# Minibinder replacements against a BlaI/MecI/CopY family regulator

The target is a BlaI/MecI/CopY family transcriptional regulator from Faecalicoccus.

Target sequence: MKIKLLTKRQNEVMSVLWNSESPLSANQICDKDEDLNMNTVQQVLRTLLKIQFIKIEDIGYSNTVLTRLYSPVVKQTEYLQFLLGNTSTFDLTSSLIDHNKNLDELKQLQVLIEKKCKELEE

Starting binder: SEEREEREKRRAIALSKRFMELADEIRELEGRGDYRRAAIVEQEFNAVRKEFVALGNLYWDDVAPEIQ

The predicted pose of the binder on its target:
Amino acid sequence: MKIKLLTKRQNEVMSVLWNSESPLSANQICDKDEDLNMNTVQQVLRTLLKIQFIKIEDIGYSNTVLTRLYSPVVKQTEYLQFLLGNTSTFDLTSSLIDHNKNLDELKQLQVLIEKKCKELEE
Amino acid sequence: SEEREEREKRRAIALSKRFMELADEIRELEGRGDYRRAAIVEQEFNAVRKEFVALGNLYWDDVAPEIQ
Repeated sequence: MKIKLLTKRQNEVMSVLWNSESPLSANQICDKDEDLNMNTVQQVLRTLLKIQFIKIEDIGYSNTVLTRLYSPVVKQTEYLQFLLGNTSTFDLTSSLIDHNKNLDELKQLQVLIEKKCKELEE
Repeated sequence: SEEREEREKRRAIALSKRFMELADEIRELEGRGDYRRAAIVEQEFNAVRKEFVALGNLYWDDVAPEIQ
């Protein structure tokens, strides 16, 4: 199994599943995120099954209706670790700096960068 | 092959029916207070559930319509 970059909608569904303590049905996933409709959720779940990010952990049965209950196969920590290995360190670092509004923290980062630059010039 | 797929499909359908039968039986036994028999049935139910989860996912379109 090889971890891949997720689309925006795939990430949204995975986030719901990663934050859940139990397997969820497609309906339950829709209920937890207002921006997701059932058609999108079902298409995303089909893809996430195919790329082995999720599995059907159980089948629910209530009022004569069977439903599939999904759970993550790829852990959130595993996906984040993949992102660090696949995303350019420069792009990630630049984005984190761009969104950082703490001047003191930015000055500390500047010192660290200067120290590393001097080290490499030797 | 087509033969293996047809056998697996029929197995999945049989498992879905057995799964629902056992679930209903457990609910009925518990409803009348027969928890000892319910626990015995639950052993078979858990085994059926495991196989059904594995196989029923592959043939969901065939097992879901049958219960409607």

Every structure and binding effect described here is predicted by computation, not measured.

## Binder helices and target strands

Round 1 changes the starting binder, the first parent, by Phe19 to Ile, Arg49 to Glu, Phe52 to Ala and Val53 to Ile, for a predicted loss. The variant cannot be placed reliably. In the parent, Phe19 on helix 1 meets target Tyr61 and Leu66. On helix 2, Arg49 forms a salt bridge with target Asp58, Phe52 covers target Ile59 and Leu66, and Val53 touches target Ile56, Asp58 and Ile59. Lost rings and charge repulsion could both contribute.

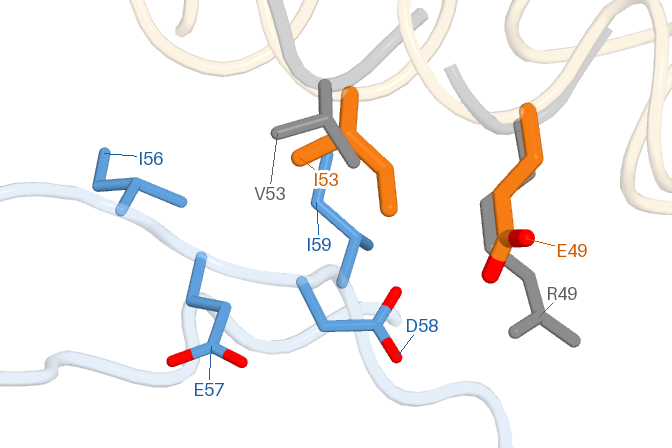
Val53 to Ile and Arg49 to Glu are overlaid on the parent pose near target Ile56, Asp58 and Ile59, with old side chains gray, new ones orange and target residues blue. Only one of the repeated predictions is pictured each time, with dashes for its possible hydrogen bonds; the text follows the consensus of the predictions, so the two can differ.

Round 2 pairs Phe19 to Tyr with Arg49 to Val and is computed to be unfavorable. Its pose is uncertain. Tyrosine adds a hydroxyl to a largely hydrophobic contact, while valine cannot pair with target Asp58. Either could be responsible.

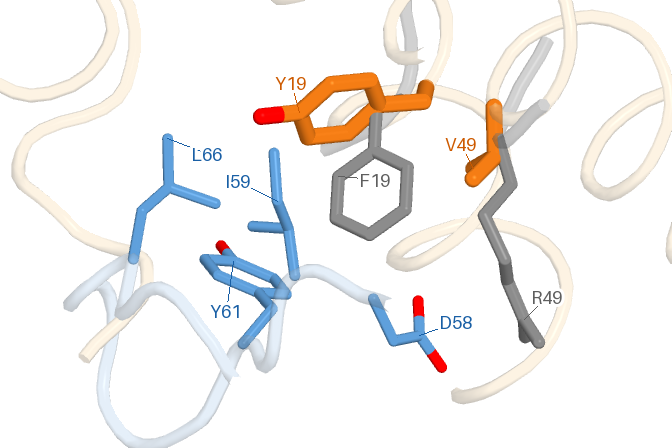
Phe19 to Tyr and Arg49 to Val are overlaid on the parent pose beside target Asp58, Ile59, Tyr61 and Leu66.

Round 3, Phe52 to Tyr, leaves predicted binding about the same, and the parent stays. Tyr52 keeps target Ile59 but loses Leu66, and binder Val53 leaves Ile59. Binder Trp60 trades target Arg68 for Leu49 and Lys50, while the backbone of binder Val63 hydrogen-bonds to Arg68. These exchanges appear to balance.

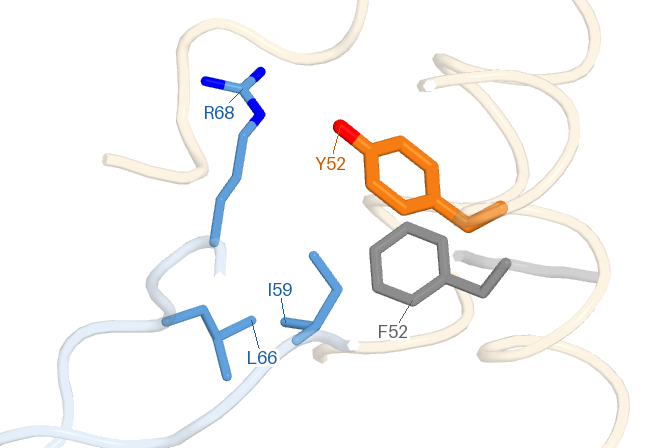
Phe52 to Tyr is shown with target Ile59, Leu66 and Arg68.

In round 4, Phe19 to Trp brings a predicted loss. No dependable pose emerges. Tryptophan retains aromatic character, so the likely difficulty is fitting its larger ring system where phenylalanine meets target Tyr61 and Leu66.

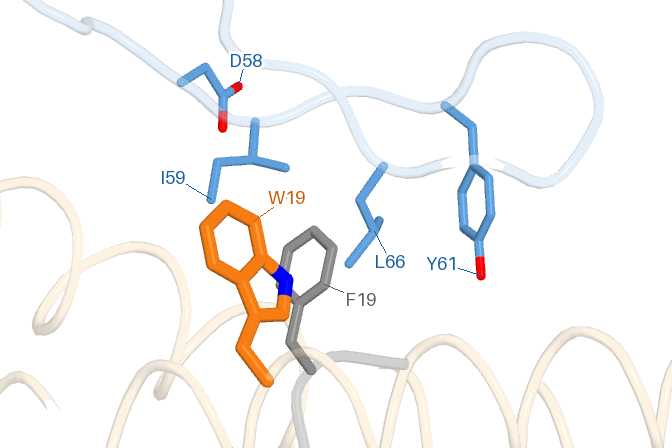
Phe19 to Trp appears beside target Asp58, Ile59, Tyr61 and Leu66.

Round 5 combines Phe19 to Asn, Arg49 to Tyr, Asn57 to Ser and Trp60 to Tyr, and the computed effect is unfavorable. Placement is again uncertain. Besides removing the ring at 19 and the charge at 49, it shrinks two helix 2 residues: Asn57, which touches target Ile56, and Trp60, which spans target Ile59, Leu66, Thr67 and Arg68. Their effects cannot be separated.

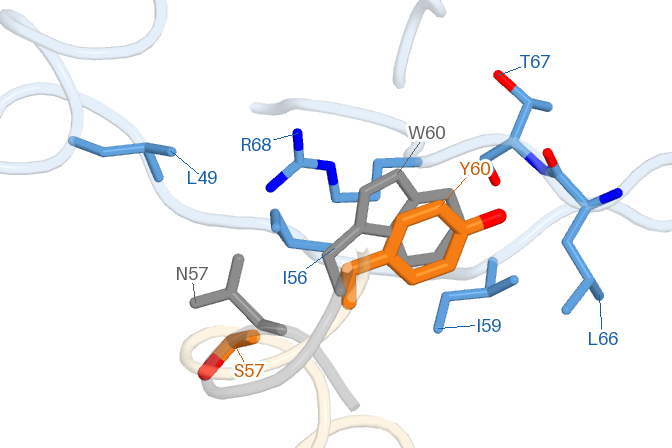
Trp60 to Tyr and Asn57 to Ser are overlaid on the parent pose near target Leu49, Ile56, Ile59 and Arg68.

Phe52 to Lys and Ile67 to Val make up round 6, a predicted loss. The model settles on no clear arrangement. Both original residues contact target Leu66, so putting a charge at one and shortening the other plausibly weakens that hydrophobic cluster.

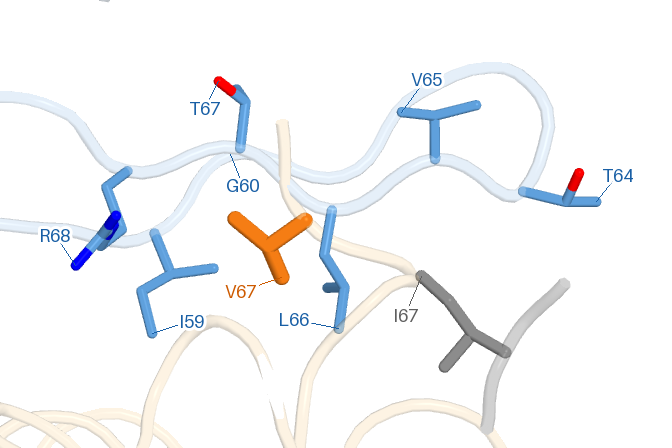
Ile67 to Val is overlaid on the parent pose near target Val65, Leu66, Thr67 and Arg68.

Round 7 tests Arg49 to Asn alone and is computed to be unfavorable. The pose becomes unreliable. Short, neutral asparagine cannot reproduce the salt bridge to target Asp58. Glutamate, valine and tyrosine also lack the positive charge, but this isolated replacement is the clearest evidence that the pairing matters.

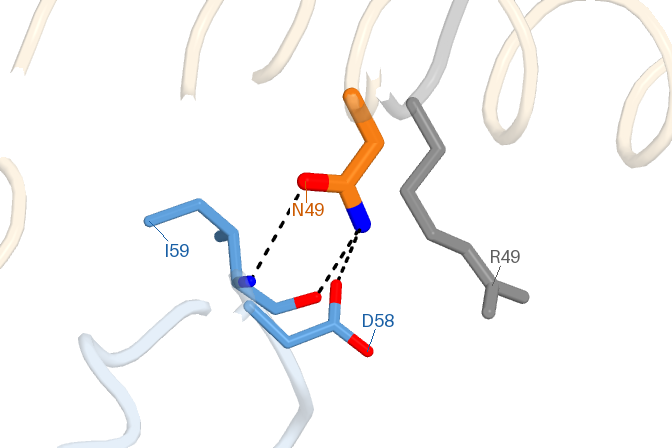
Arg49 to Asn is shown beside target Asp58 and Ile59.

## Helix 2 and the neighboring hydrophobic contacts

Round 8, Phe52 to Met with Trp60 to Phe, yields a predicted gain and becomes the parent. Met52 touches target Ile59 but not Leu66. Phe60 leaves the strand contacts for Leu49 and Lys50 on the target's helix. The backbones of binder Ala64 and Ile67 now hydrogen-bond to target Arg68, and Ile67 also meets target Thr67. This rearrangement may supply the benefit, though neither replacement can claim it alone.

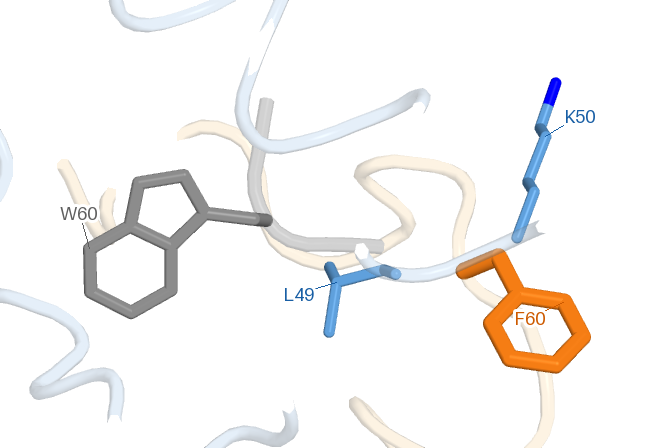
Trp60 to Phe is shown near target Leu49 and Lys50, with the old binder overlaid on the new pose.

With Asn57 to Arg, round 9 gives a large predicted loss. The binder has no trustworthy placement. In this parent, Asn57 lies against target Ile56 and hydrogen-bonds to its backbone. Arginine can donate hydrogen bonds too, but is probably too long for that close geometry.

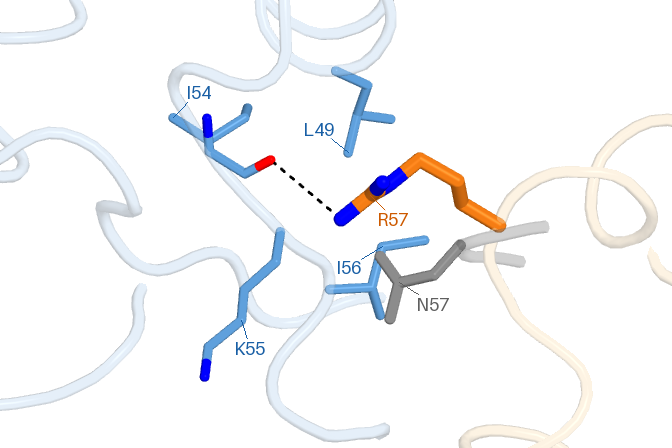
Asn57 to Arg appears with target Leu49, Ile54, Lys55 and Ile56.

Round 10, Asp62 to Glu on helix 2, is computed to be unfavorable. Neither residue makes a lasting target contact. Elsewhere, binder Phe60 gains target Ile56, Ile59 and Arg68, while binder Phe19, Met20 and Ala23 all lose target Tyr61. That release of helix 1 may be the cost, although its link to the longer acid is unclear.

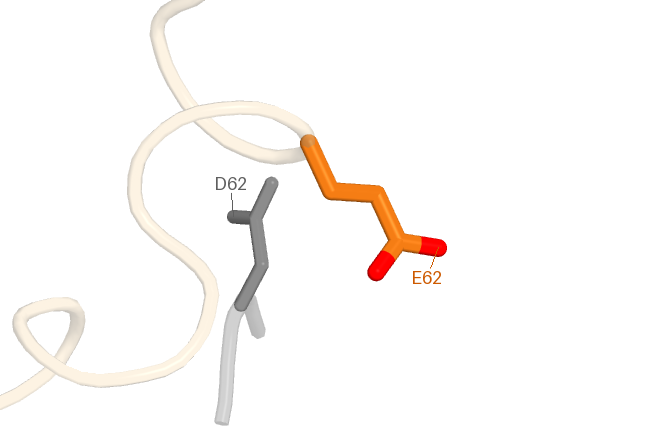
Asp62 to Glu is shown with the old binder overlaid on the new pose and no target residue close enough to draw.

Round 11 introduces Phe19 to Glu and Phe60 to Leu, producing a large predicted loss. The complex is poorly defined. Glutamate puts a charge where the parent's Phe19 meets target Ile59, Tyr61 and Leu66, and leucine offers less surface to target Leu49 and Lys50. Both could hurt.

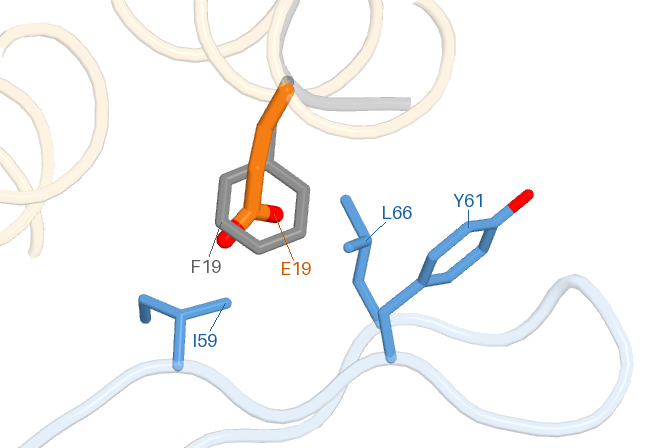
Phe19 to Glu is overlaid on the parent pose beside target Ile59, Tyr61 and Leu66.

In round 12, Phe60 to Trp is computed to be favorable, and the variant becomes the parent. Both rings contact target Leu49 and Lys50. With the partners unchanged, the broader indole may simply cover them better. This also suggests that shrinking position 60 was not itself the benefit in round 8.

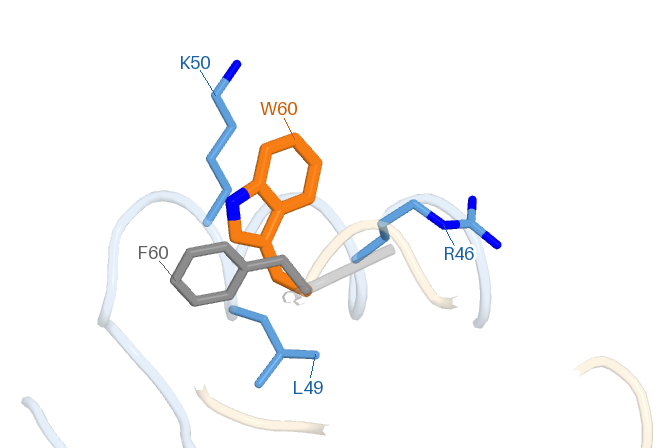
Phe60 to Trp is shown with target Arg46, Leu49 and Lys50.

## Around target Leu66 and Arg68

Round 13 makes Phe19 to Trp, Trp60 to Gln, Ala64 to Leu and Gln68 to Tyr, for a large predicted loss. No reliable pose remains. The parent's terminal Gln68 touches target Val65 and shares a backbone hydrogen bond with target Leu66, while its Ala64 backbone bonds to target Arg68. Bulkier residues might disturb these contacts, but the variant also loses the ring at 60 and repeats round 4's replacement.

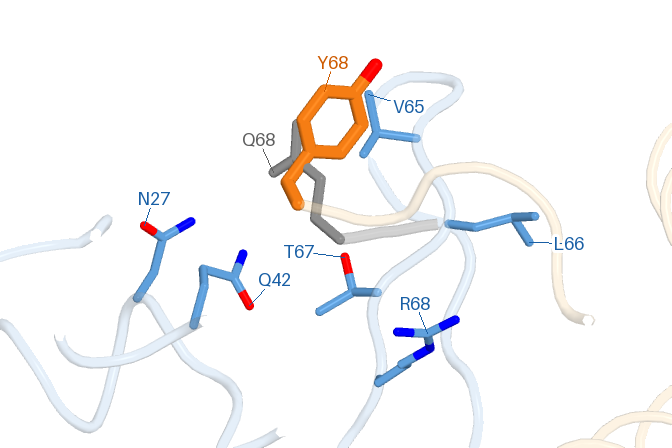
Gln68 to Tyr appears near target Val65, Leu66, Thr67 and Arg68.

Ser16 to Ala, on helix 1, is computed to be strongly unfavorable in round 14. Serine only grazes target Leu66, and alanine makes no stable contact. The backbone bond from binder Ala64 to target Arg68 also disappears. The hydroxyl might help organize the binder, but these small contact changes do not explain so large an effect.

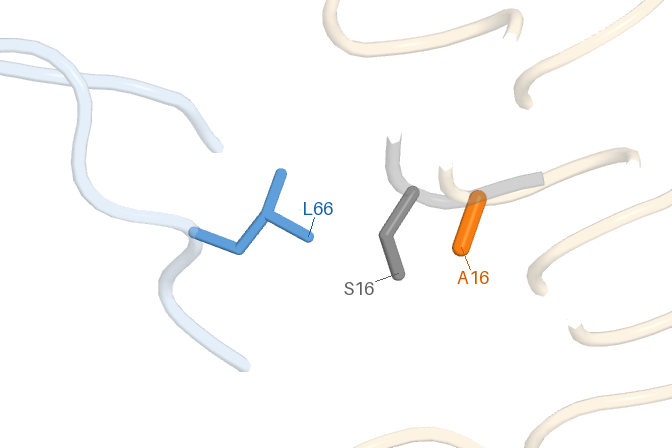
Ser16 to Ala is shown beside target Leu66.

Round 15 reverses a charge with Glu66 to Arg, giving a predicted loss. Glutamate brushes target Leu66, and arginine lightly touches both Val65 and Leu66. Binder Ala64 again loses its bond to target Arg68, perhaps because the added positive charge unsettles this end of helix 2.

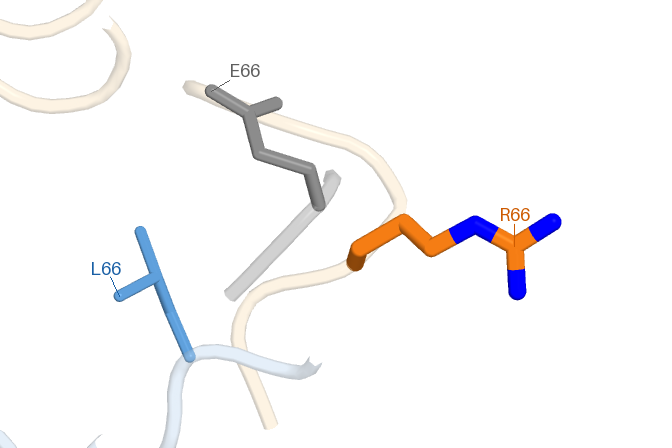
Binder Glu66 to Arg is shown beside target Leu66.

## The periphery and the central patch

For round 16, Ala47 to Val and Pro65 to Asp give a large predicted loss. Neither helix 2 position contacts the target steadily before or after, yet the pose shifts. Binder Trp60 leaves target Lys50 and gains Leu66, Thr67 and Arg68. Hydrogen bonds from binder Asn57 to target Ile56 and from binder Ala64 to target Arg68 vanish. Removing proline's backbone constraint could be responsible, but it is not tested alone.

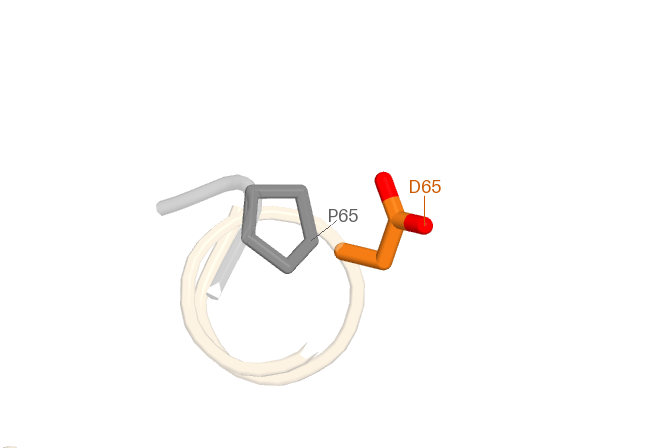
Pro65 to Asp is shown with no target residue close enough to draw.

Round 17, Arg27 to Lys, has an essentially neutral predicted effect, so the parent stays. This helix 1 position keeps its positive charge and has no persistent target contact with either residue, consistent with the lack of change.

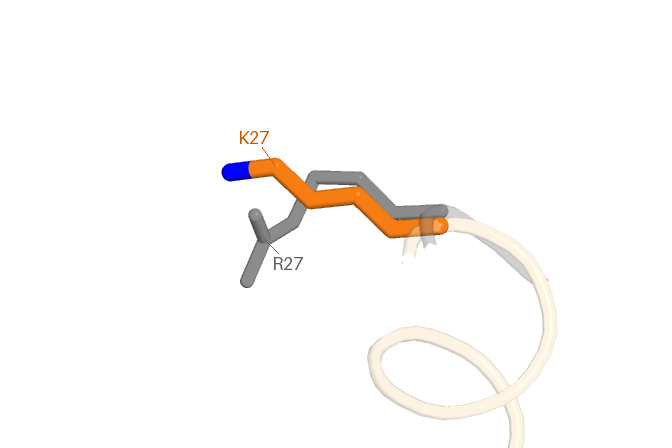
Arg27 to Lys is shown without any target residue in drawing range.

Round 18 combines Ala12 to Met, Ala47 to Val, Met52 to Phe and Gly56 to Ala; a large predicted gain makes it the parent. Phe52 reaches target Leu66 as well as Ile59. Ala56 keeps glycine's light touch on target Ile56 and adds one on Ile59. Binder Val53 gains Ile59 too, and binder Trp60 trades target Lys50 for Ile59 and Arg68. Positions 12 and 47 remain without steady target contacts.

Fuller packing around target Ile59 and alanine's preference for helices are plausible causes, but no replacement is isolated. The gain comes despite binder Phe19 losing target Tyr61 and binder Ala64 losing its bond to target Arg68, so neither contact seems essential.

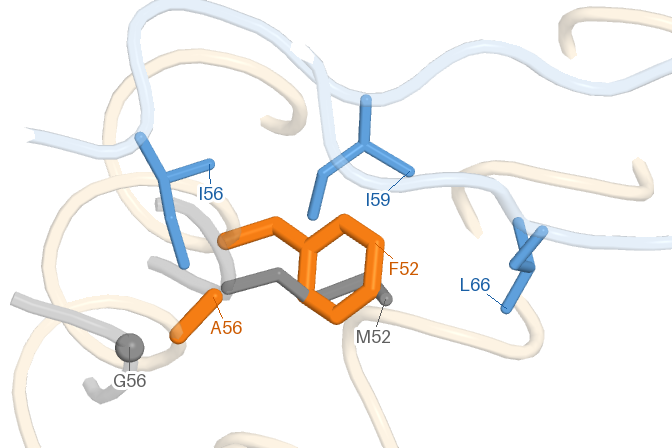
Met52 to Phe and Gly56 to Ala appear with target Ile56, Ile59 and Leu66.

Round 19, Phe52 to Asp with Asp61 to Glu, is computed to be strongly unfavorable. Asp52 retains target Ile59 but loses Leu66, and Glu61 touches target Arg46 without the parent's salt bridge. Binder Trp60 loses target Ile59, and binder Ile67 loses target Leu66. New contacts from binder Phe19 and Asp24 to target Tyr61, including an Asp24 hydrogen bond, do not compensate. Both the charge in the hydrophobic patch and the broken bridge may contribute.

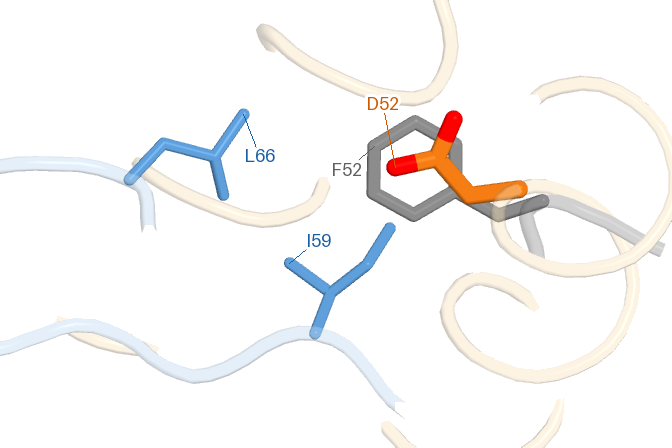
Phe52 to Asp is shown beside target Ile59 and Leu66.

## What the target favors

The best design comes from round 18, a large predicted gain over the start with a confidently modelled interface. Phe52 and Trp60 have returned, leaving Ala12 to Met, Ala47 to Val and Gly56 to Ala as the net replacements.

Final binder: SEEREEREKRRMIALSKRFMELADEIRELEGRGDYRRAAIVEQEFNVVRKEFVALANLYWDDVAPEIQ

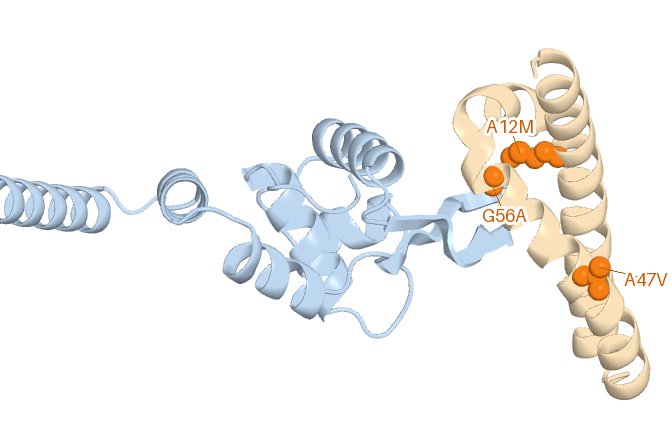
The final complex shows the target in pale blue, the binder in pale orange and side chains differing from the start as orange spheres.

The predictions favor hydrophobic coverage of target Ile59 and Leu66, centered on binder Phe19 and Phe52 and supported by Val53, Trp60 and Ile67. Binder Met20 and Ala23 cover target Tyr61. Position 19 does best with phenylalanine, position 52 also accommodates methionine or tyrosine, and position 60 prefers tryptophan to phenylalanine where directly compared.

Around this patch, they favor binder Arg49 paired with target Asp58, a compact Asn57 bonding to the target's Ile56 backbone, and probably binder Asp61 paired with target Arg46. They argue against charges at binder positions 19 and 52, extra bulk at 19 or 57, and loss of the positive charge at 49. Binder Ser16, Asp62, Glu66 and possibly Pro65 are also worth keeping, since replacements can carry a predicted cost even where direct contact is slight or absent.